# Editing a minibinder against Stage 0 sporulation protein M

The target was Stage 0 sporulation protein M from Halobacillus, possibly a single domain of it.

Target sequence: MKKIDGQLTLEYDTTINSIEKIPKASFRMFKRNNKGGVTVLAKLFSWFGPGLPKVDLVLSKTTYTPGDQVTGAFHLKGGVSQQTIQRLECDLMKKTPGAKPHLILPVTTVLMNRELEPKEESKYPFHFVLPKSIDLKDSQATYHLHTKLVLKNDVKTSDIDEINIQVC

Starting binder: DGLKITLTIDFYEDRVINTLSVKEGGKEKIVEKTYYSNEKVNKELFNYLAPKIEELIRKGVPFLNIVKIIINETEEYIEEAKKRQ

Here is the predicted structure of the unmutated complex.
Amino acid sequence: MKKIDGQLTLEYDTTINSIEKIPKASFRMFKRNNKGGVTVLAKLFSWFGPGLPKVDLVLSKTTYTPGDQVTGAFHLKGGVSQQTIQRLECDLMKKTPGAKPHLILPVTTVLMNRELEPKEESKYPFHFVLPKSIDLKDSQATYHLHTKLVLKNDVKTSDIDEINIQVC
Amino acid sequence: DGLKITLTIDFYEDRVINTLSVKEGGKEKIVEKTYYSNEKVNKELFNYLAPKIEELIRKGVPFLNIVKIIINETEEYIEEAKKRQ
Repeated sequence: MKKIDGQLTLEYDTTINSIEKIPKASFRMFKRNNKGGVTVLAKLFSWFGPGLPKVDLVLSKTTYTPGDQVTGAFHLKGGVSQQTIQRLECDLMKKTPGAKPHLILPVTTVLMNRELEPKEESKYPFHFVLPKSIDLKDSQATYHLHTKLVLKNDVKTSDIDEINIQVC
Repeated sequence: DGLKITLTIDFYEDRVINTLSVKEGGKEKIVEKTYYSNEKVNKELFNYLAPKIEELIRKGVPFLNIVKIIINETEEYIEEAKKRQ
């Protein structure tokens, strides 16, 4: 898959007070008083199809050291209609300001190929060991668990959770 | 601690991917949808959507309405292009 020259970006950000235009047709809007994210999220995501399934990664804690075991669970909630889940993926990612997220470790893939009933709630245990080799010298880096739910109809939903990784 | 909403449209030789991201606090939720098409259609769509977004912004259309319009027009354009094949 090869990207042709072109990307359109439309952004609303309550923390920015200026309009800026980024090369290759990027756009930015001034802040307005808007509702909180939960109501906005439901409305926006409904435009990609009838009520989509949701995934949320729930962790036992948010701060770790390299070599720690990370534990929690994936909480799945069905949407408005029955939908086929192909798989659930989770990756440990490193993000440095100004750069694309970088993959550190593919943590898990759950091949599901199952029907998720409307409003069904399911939990899948989650655990892995943080690599001891994680280099913490970059003080500007942040670490994230990217959870992705892949649906049959070319739709993917993602949940991204920041975690803190510290030296002992 | 603000709210950030981003619609990104990526154009590839064989597909267009719409990504909608809502970020609040340390939490981000993303939905993406892929539309399979060809390079000619995808370049035409880019050239159509870019000035459309500028026009909607200039007219003062609310942000969420612009997002809805652009998502719908992406899908409609690609579906109409398939009928011409």

All structures and binding outcomes here came from computational prediction, and none was tested experimentally.

## The binder's strands and helices

Round 1 edited the binder from V to S at position 22 and K to M at position 68, and predicted affinity fell. On strand 2, V22 had rested against target L41, which the small, polar serine hardly reached. Helix residue M68 kept the contact with target W47. The starting design remained the parent, the running best that only an improvement replaced.

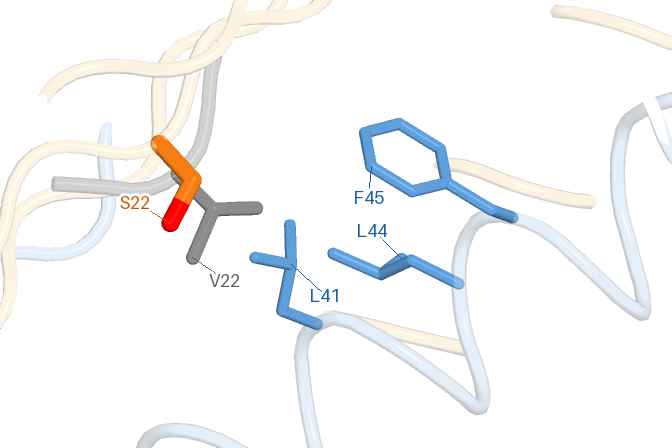
V to S at position 22 near target L41, L44 and F45, with the old side chain gray, the new orange and target residues blue. The close-ups each come from a single predicted structure, whose polar contacts are dashed; the text counts only contacts that most of the models share.

In round 2, I to V at position 5 and L to V at position 49 were predicted to destabilize the complex. V5 kept strand 1's backbone bond to target Y12 but lost its packing there, while helix residue V49 still met target L8. Shorter side chains may have filled the interface less well.

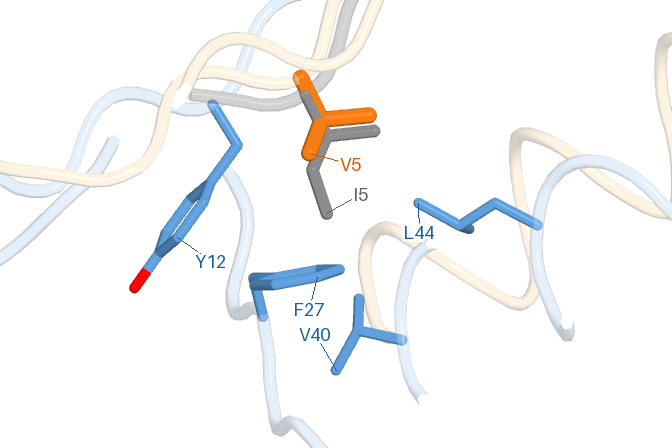
I to V at position 5, with target Y12, F27, V40 and L44.

Round 3, L to V at position 3 and L to A at position 64, left predicted affinity about level. Loop position 3 bonded to target T14 through backbone atoms, which valine preserved. In helix 2, A64 traded target W47 for V40 and still touched L44.

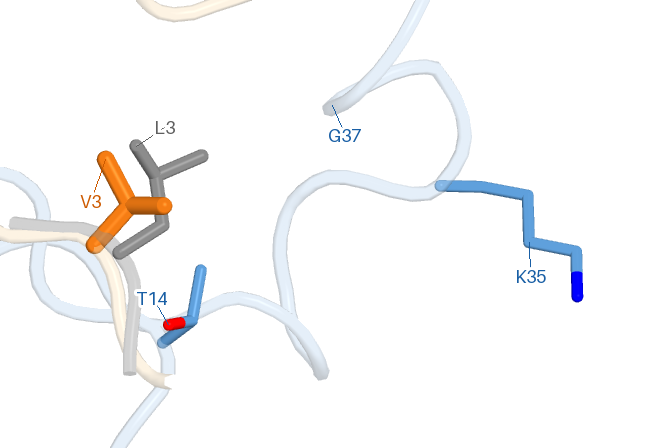
L to V at position 3, with target T14, K35 and G37.

Round 4 combined I to Y at position 30 with V to I at position 31, and predicted affinity fell sharply. Both strand 3 residues kept their target partners, S158 and I160 for Y30 and F45, F48, L52 and T157 for I31. Y30 even added a hydrogen bond to S158. Crowding was possible, but the contacts did not explain the drop.

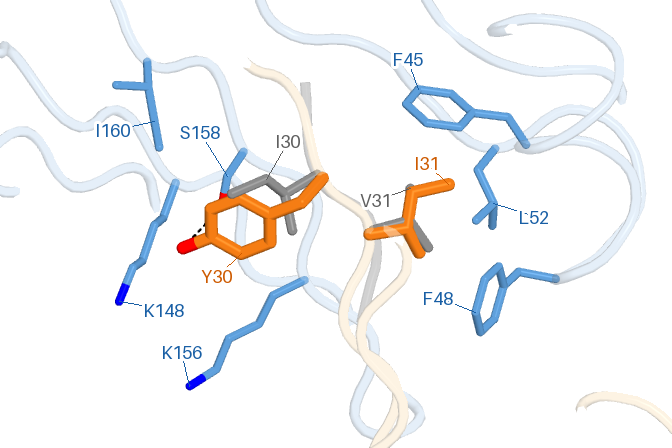
I to Y at position 30 and V to I at position 31, with target residues including F45, F48, S158 and I160.

With E to R at both positions 13 and 32, round 5 was predicted to destabilize the complex greatly. Loop residue R13 left target K2 for a backbone hydrogen bond to D5. R32 kept its backbone pairing with target K156 but no longer lay against it. Both edits put positive charge near target lysines, suggesting repulsion.

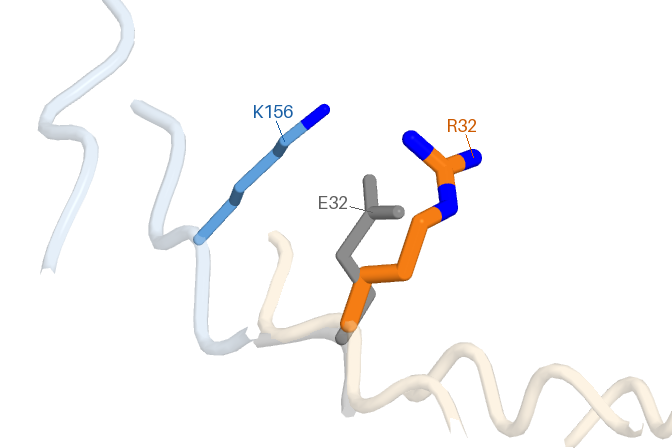
E to R at position 32, beside target K156.

Round 6 tried F to Y at position 11 and N to W at position 18. Predicted affinity fell. Y11 still met target I4 and L8, and W18 still met target F48, so the larger groups found no new partners. Binder K4 also lost its salt bridge to target E11, which may have contributed.

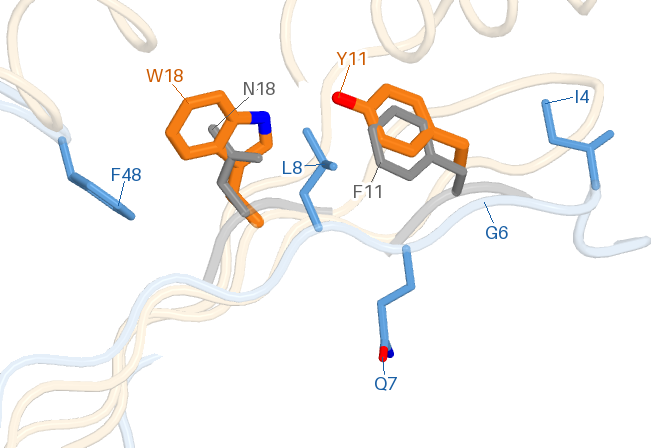
F to Y at position 11 and N to W at position 18, with target residues including I4, L8 and F48.

L to G at position 7 and L to V at position 20 lowered predicted affinity in round 7. G7 kept the backbone bond to target L10, and V20 stayed against target L44 and F48. The contacts changed little, though glycine's flexibility could have loosened strand 1.

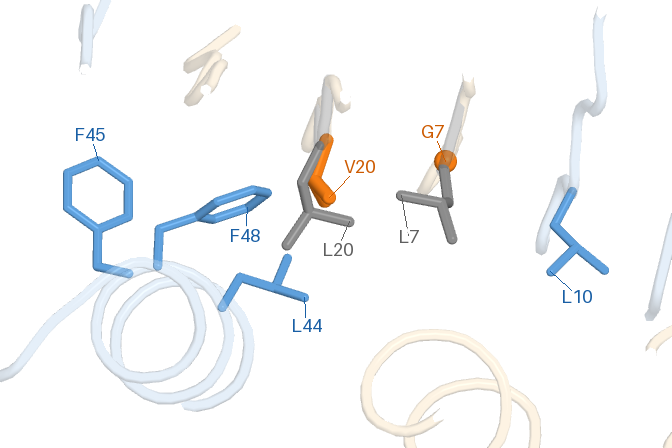
L to G at position 7 and L to V at position 20, with target L10, L44, F45 and F48.

Round 8 brought E to M at position 13 and F to W at position 46, with little change in predicted affinity. M13 kept the backbone bond to target K2 while its side chain turned to I4. On helix 1, W46 exchanged target G6 for D5 and retained Q7, L8 and A25, apparently finding room for the larger ring.

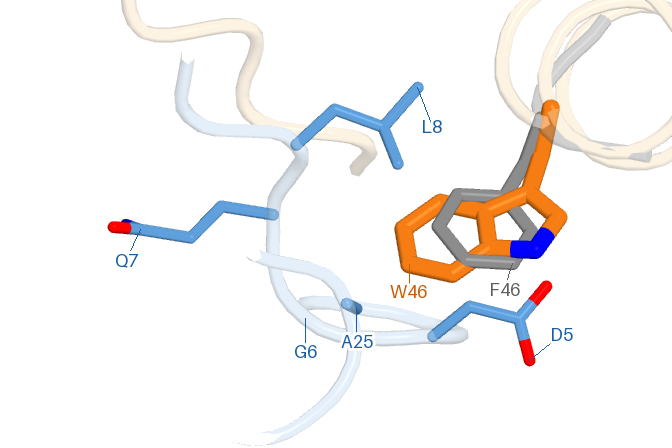
F to W at position 46, with target D5, G6, Q7, L8 and A25.

In round 9, Y to N at position 12 and L to E at position 20 sent predicted affinity steeply down. The variant could not be placed reliably, so its contacts were unknown. Y12 had covered target M1, K2 and K3, and L20 had faced target L44 and F48, a hydrophobic patch likely to suit glutamate poorly.

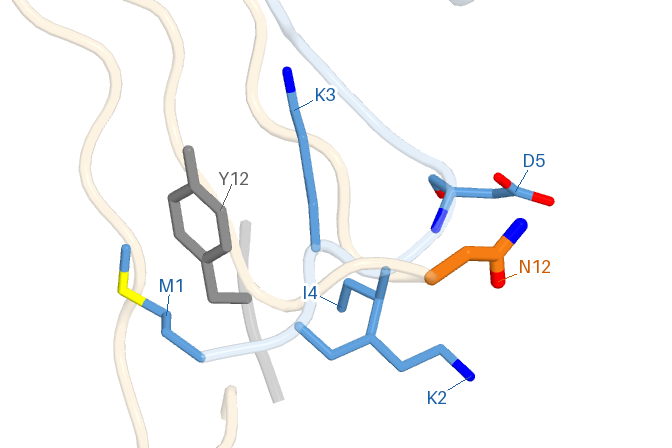
Y to N at position 12, overlaid on the parent's pose, with target M1 through D5.

Round 10 paired L to V at position 3 with K to Q at position 27, and predicted affinity held roughly steady. V3 again kept its bonds to target T14. Q27 gave up salt bridges to target D56, D159 and D161, suggesting that these pairs contributed little, perhaps because water competed for them.

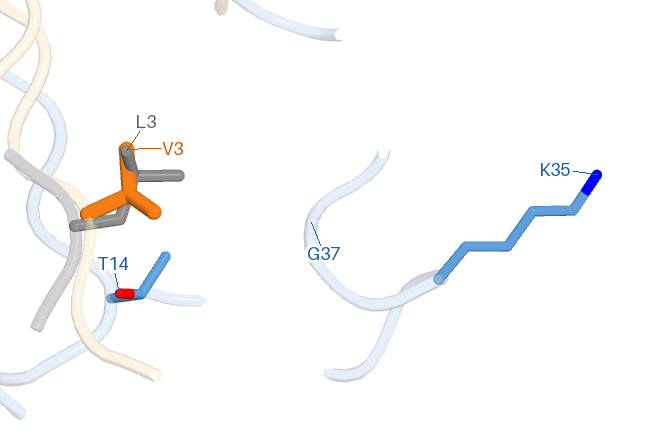
L to V at position 3, near target T14, K35 and G37.

Round 11, I to E at position 9 and R to T at position 15, was predicted to destabilize the complex. E9 kept the backbone bond to target L8 but lost the hydrophobic contact, for which a charged side chain was a poor substitute. T15 only grazed target M1, which the longer arginine had reached.

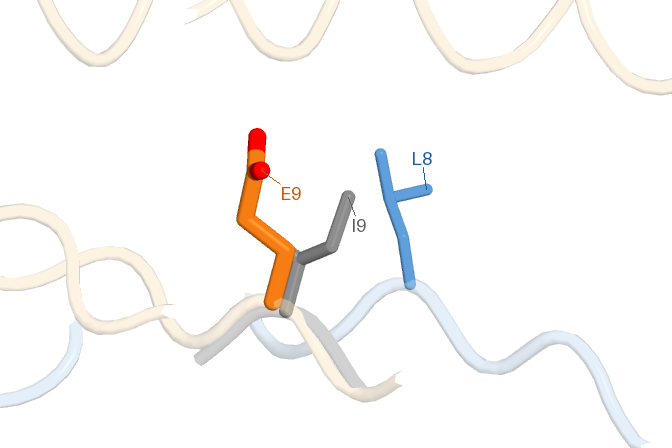
I to E at position 9, beside target L8.

After L to N at position 3 and F to Q at position 63 in round 12, predicted affinity fell. N3 stayed paired with target T14. On helix 2, F63 had spanned target L10, E11, Y12 and M29, whereas Q63 reached only M29, making the missing ring the likelier cause.

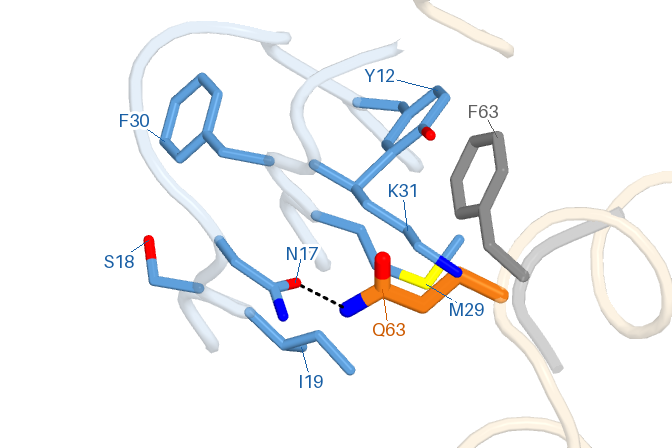
F to Q at position 63, with target residues including Y12 and M29.

## The edge strands and their neighbors

Round 13 made L to M at position 3 and I to A at position 30, and predicted affinity rose. M3 bonded to target T14 as before. A30 kept the backbone bond to target S158 but shed its packing with S158 and I160, while binder E32 gained a salt bridge to target K148. Alanine may have made room for that pairing, though neither edit was tested alone. This variant became the parent.

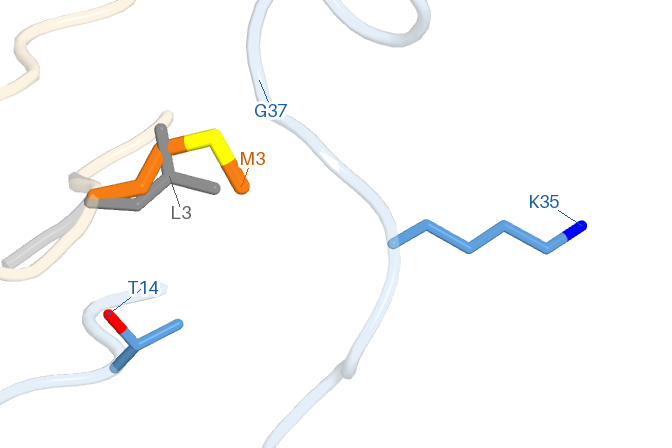
L to M at position 3, with target T14, K35 and G37.

In round 14, A to I at position 30 and E to I at position 54 caused a large fall in predicted affinity. I30 regained contact with target S158, and the bridge from binder E32 to target K148 vanished, consistent with crowding. On helix 1, I54 lost the contact with target F27, so either edit could have been responsible.

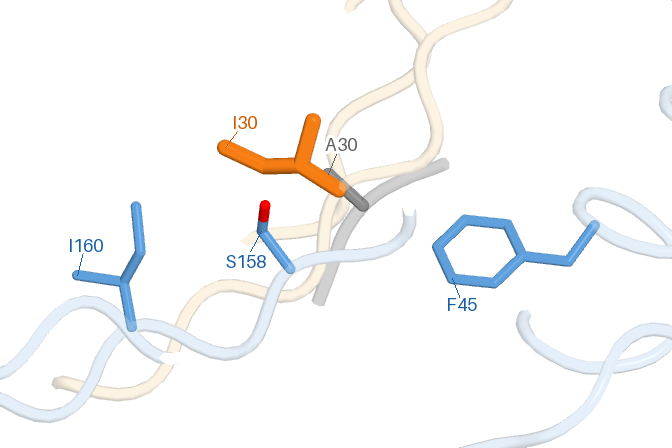
A to I at position 30, with target F45, S158 and I160.

E to L at position 28 and I to F at position 57 were predicted to destabilize the complex severely in round 15. No trustworthy binding arrangement emerged. E28 had paired with target I160, and helix residue I57 had sat against target F27 and M29, where a rigid ring may not have fitted.

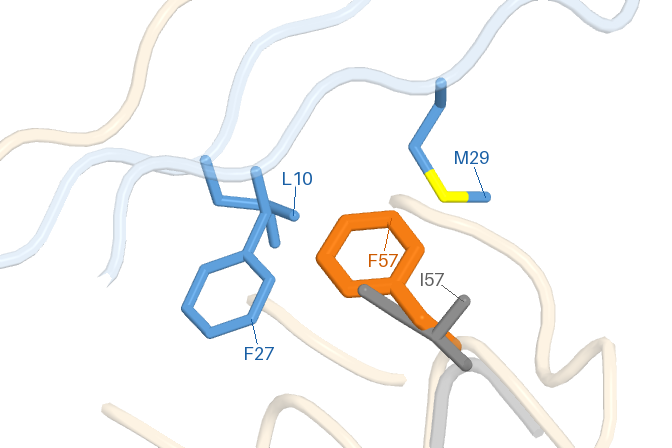
I to F at position 57, overlaid on the parent's pose, with target L10, F27 and M29.

Round 16 introduced E to H at position 13 and N to R at position 42, leaving predicted affinity essentially unchanged. H13 still touched target K2, but its backbone bond moved to D5. Helix position 42 stayed peripheral, brushing target D5 instead of I4. Since R13 had shifted similarly, position 32 looked the likelier culprit in round 5.

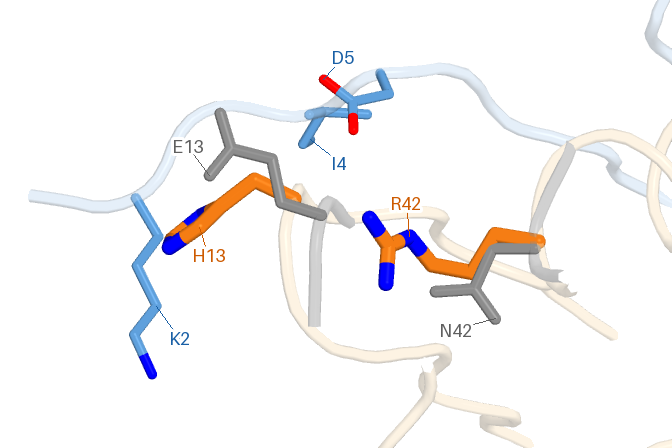
E to H at position 13 and N to R at position 42, with target K2, I4 and D5.

Round 17, Y to L at position 12 and V to E at position 31, was predicted to stabilize the complex. L12 largely withdrew from the target's N-terminus, and binder F11 shifted its backbone bond from target I4 to G6. E31 stayed against target F45 and F48, exchanged T157 for L52, and hydrogen-bonded to the backbone of S46 and W47. Those bonds plausibly offset the cost of placing a charge among hydrophobic residues, though the edits were not separated. Both were carried forward.

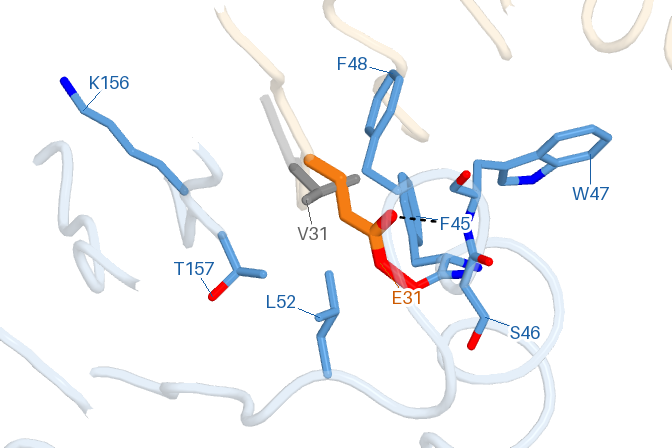
V to E at position 31, with target residues including F45, S46, W47, F48 and L52.

With E to Q at position 32 and K to R at position 33, round 18 saw predicted affinity plunge. R33 kept the contacts with target F48 and V155. Neutral Q32 retained its backbone bond but lost the salt bridge to target K148 and the packing against K156, pointing again to the negative charge.

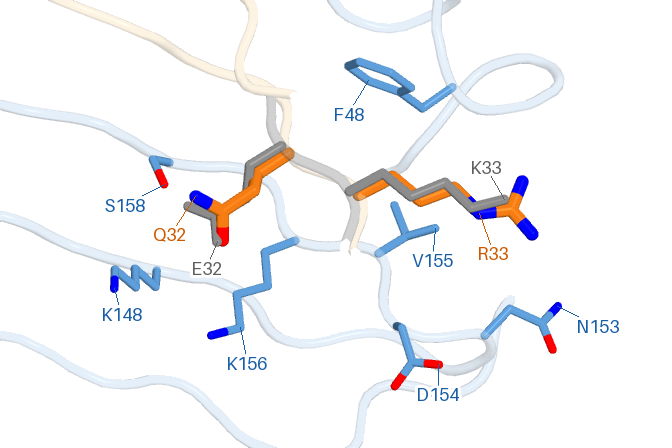
E to Q at position 32 and K to R at position 33, with target residues including F48, K148, V155 and K156.

## What the target wants from a binder

The best design came from round 17 and differed from the start by M3, L12, A30 and E31. Its interface was modelled with confidence.

Final binder: DGMKITLTIDFLEDRVINTLSVKEGGKEKAEEKTYYSNEKVNKELFNYLAPKIEELIRKGVPFLNIVKIIINETEEYIEEAKKRQ

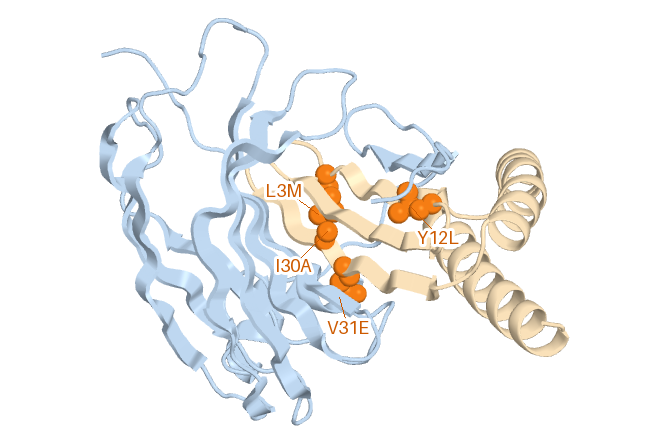
The final complex, with the target pale blue, the binder pale orange and side chains differing from the start as orange spheres.

The predictions favored backbone pairing along both edge strands, with binder positions 3 to 11 against target G6 to T14 and positions 28 to 34 against target D154 to I160. On strand 3 they preferred a small residue at 30, a glutamate at 31 that reached the target's S46 and W47 backbone, and an acid at 32 near target K148 and K156. They also favored hydrophobic side chains at binder positions 5, 9, 20 and 22, and an aromatic ring at 63 against target L10 and Y12. Binder positions 3, 13, 27, 42 and 64 appeared more forgiving.

Because edits came in pairs, these preferences remained inferences. The predictions argued against bulk at 30 or 57, glycine at 7, loss of the charge at 32, and polar groups facing hydrophobic target residues without a hydrogen-bonding partner.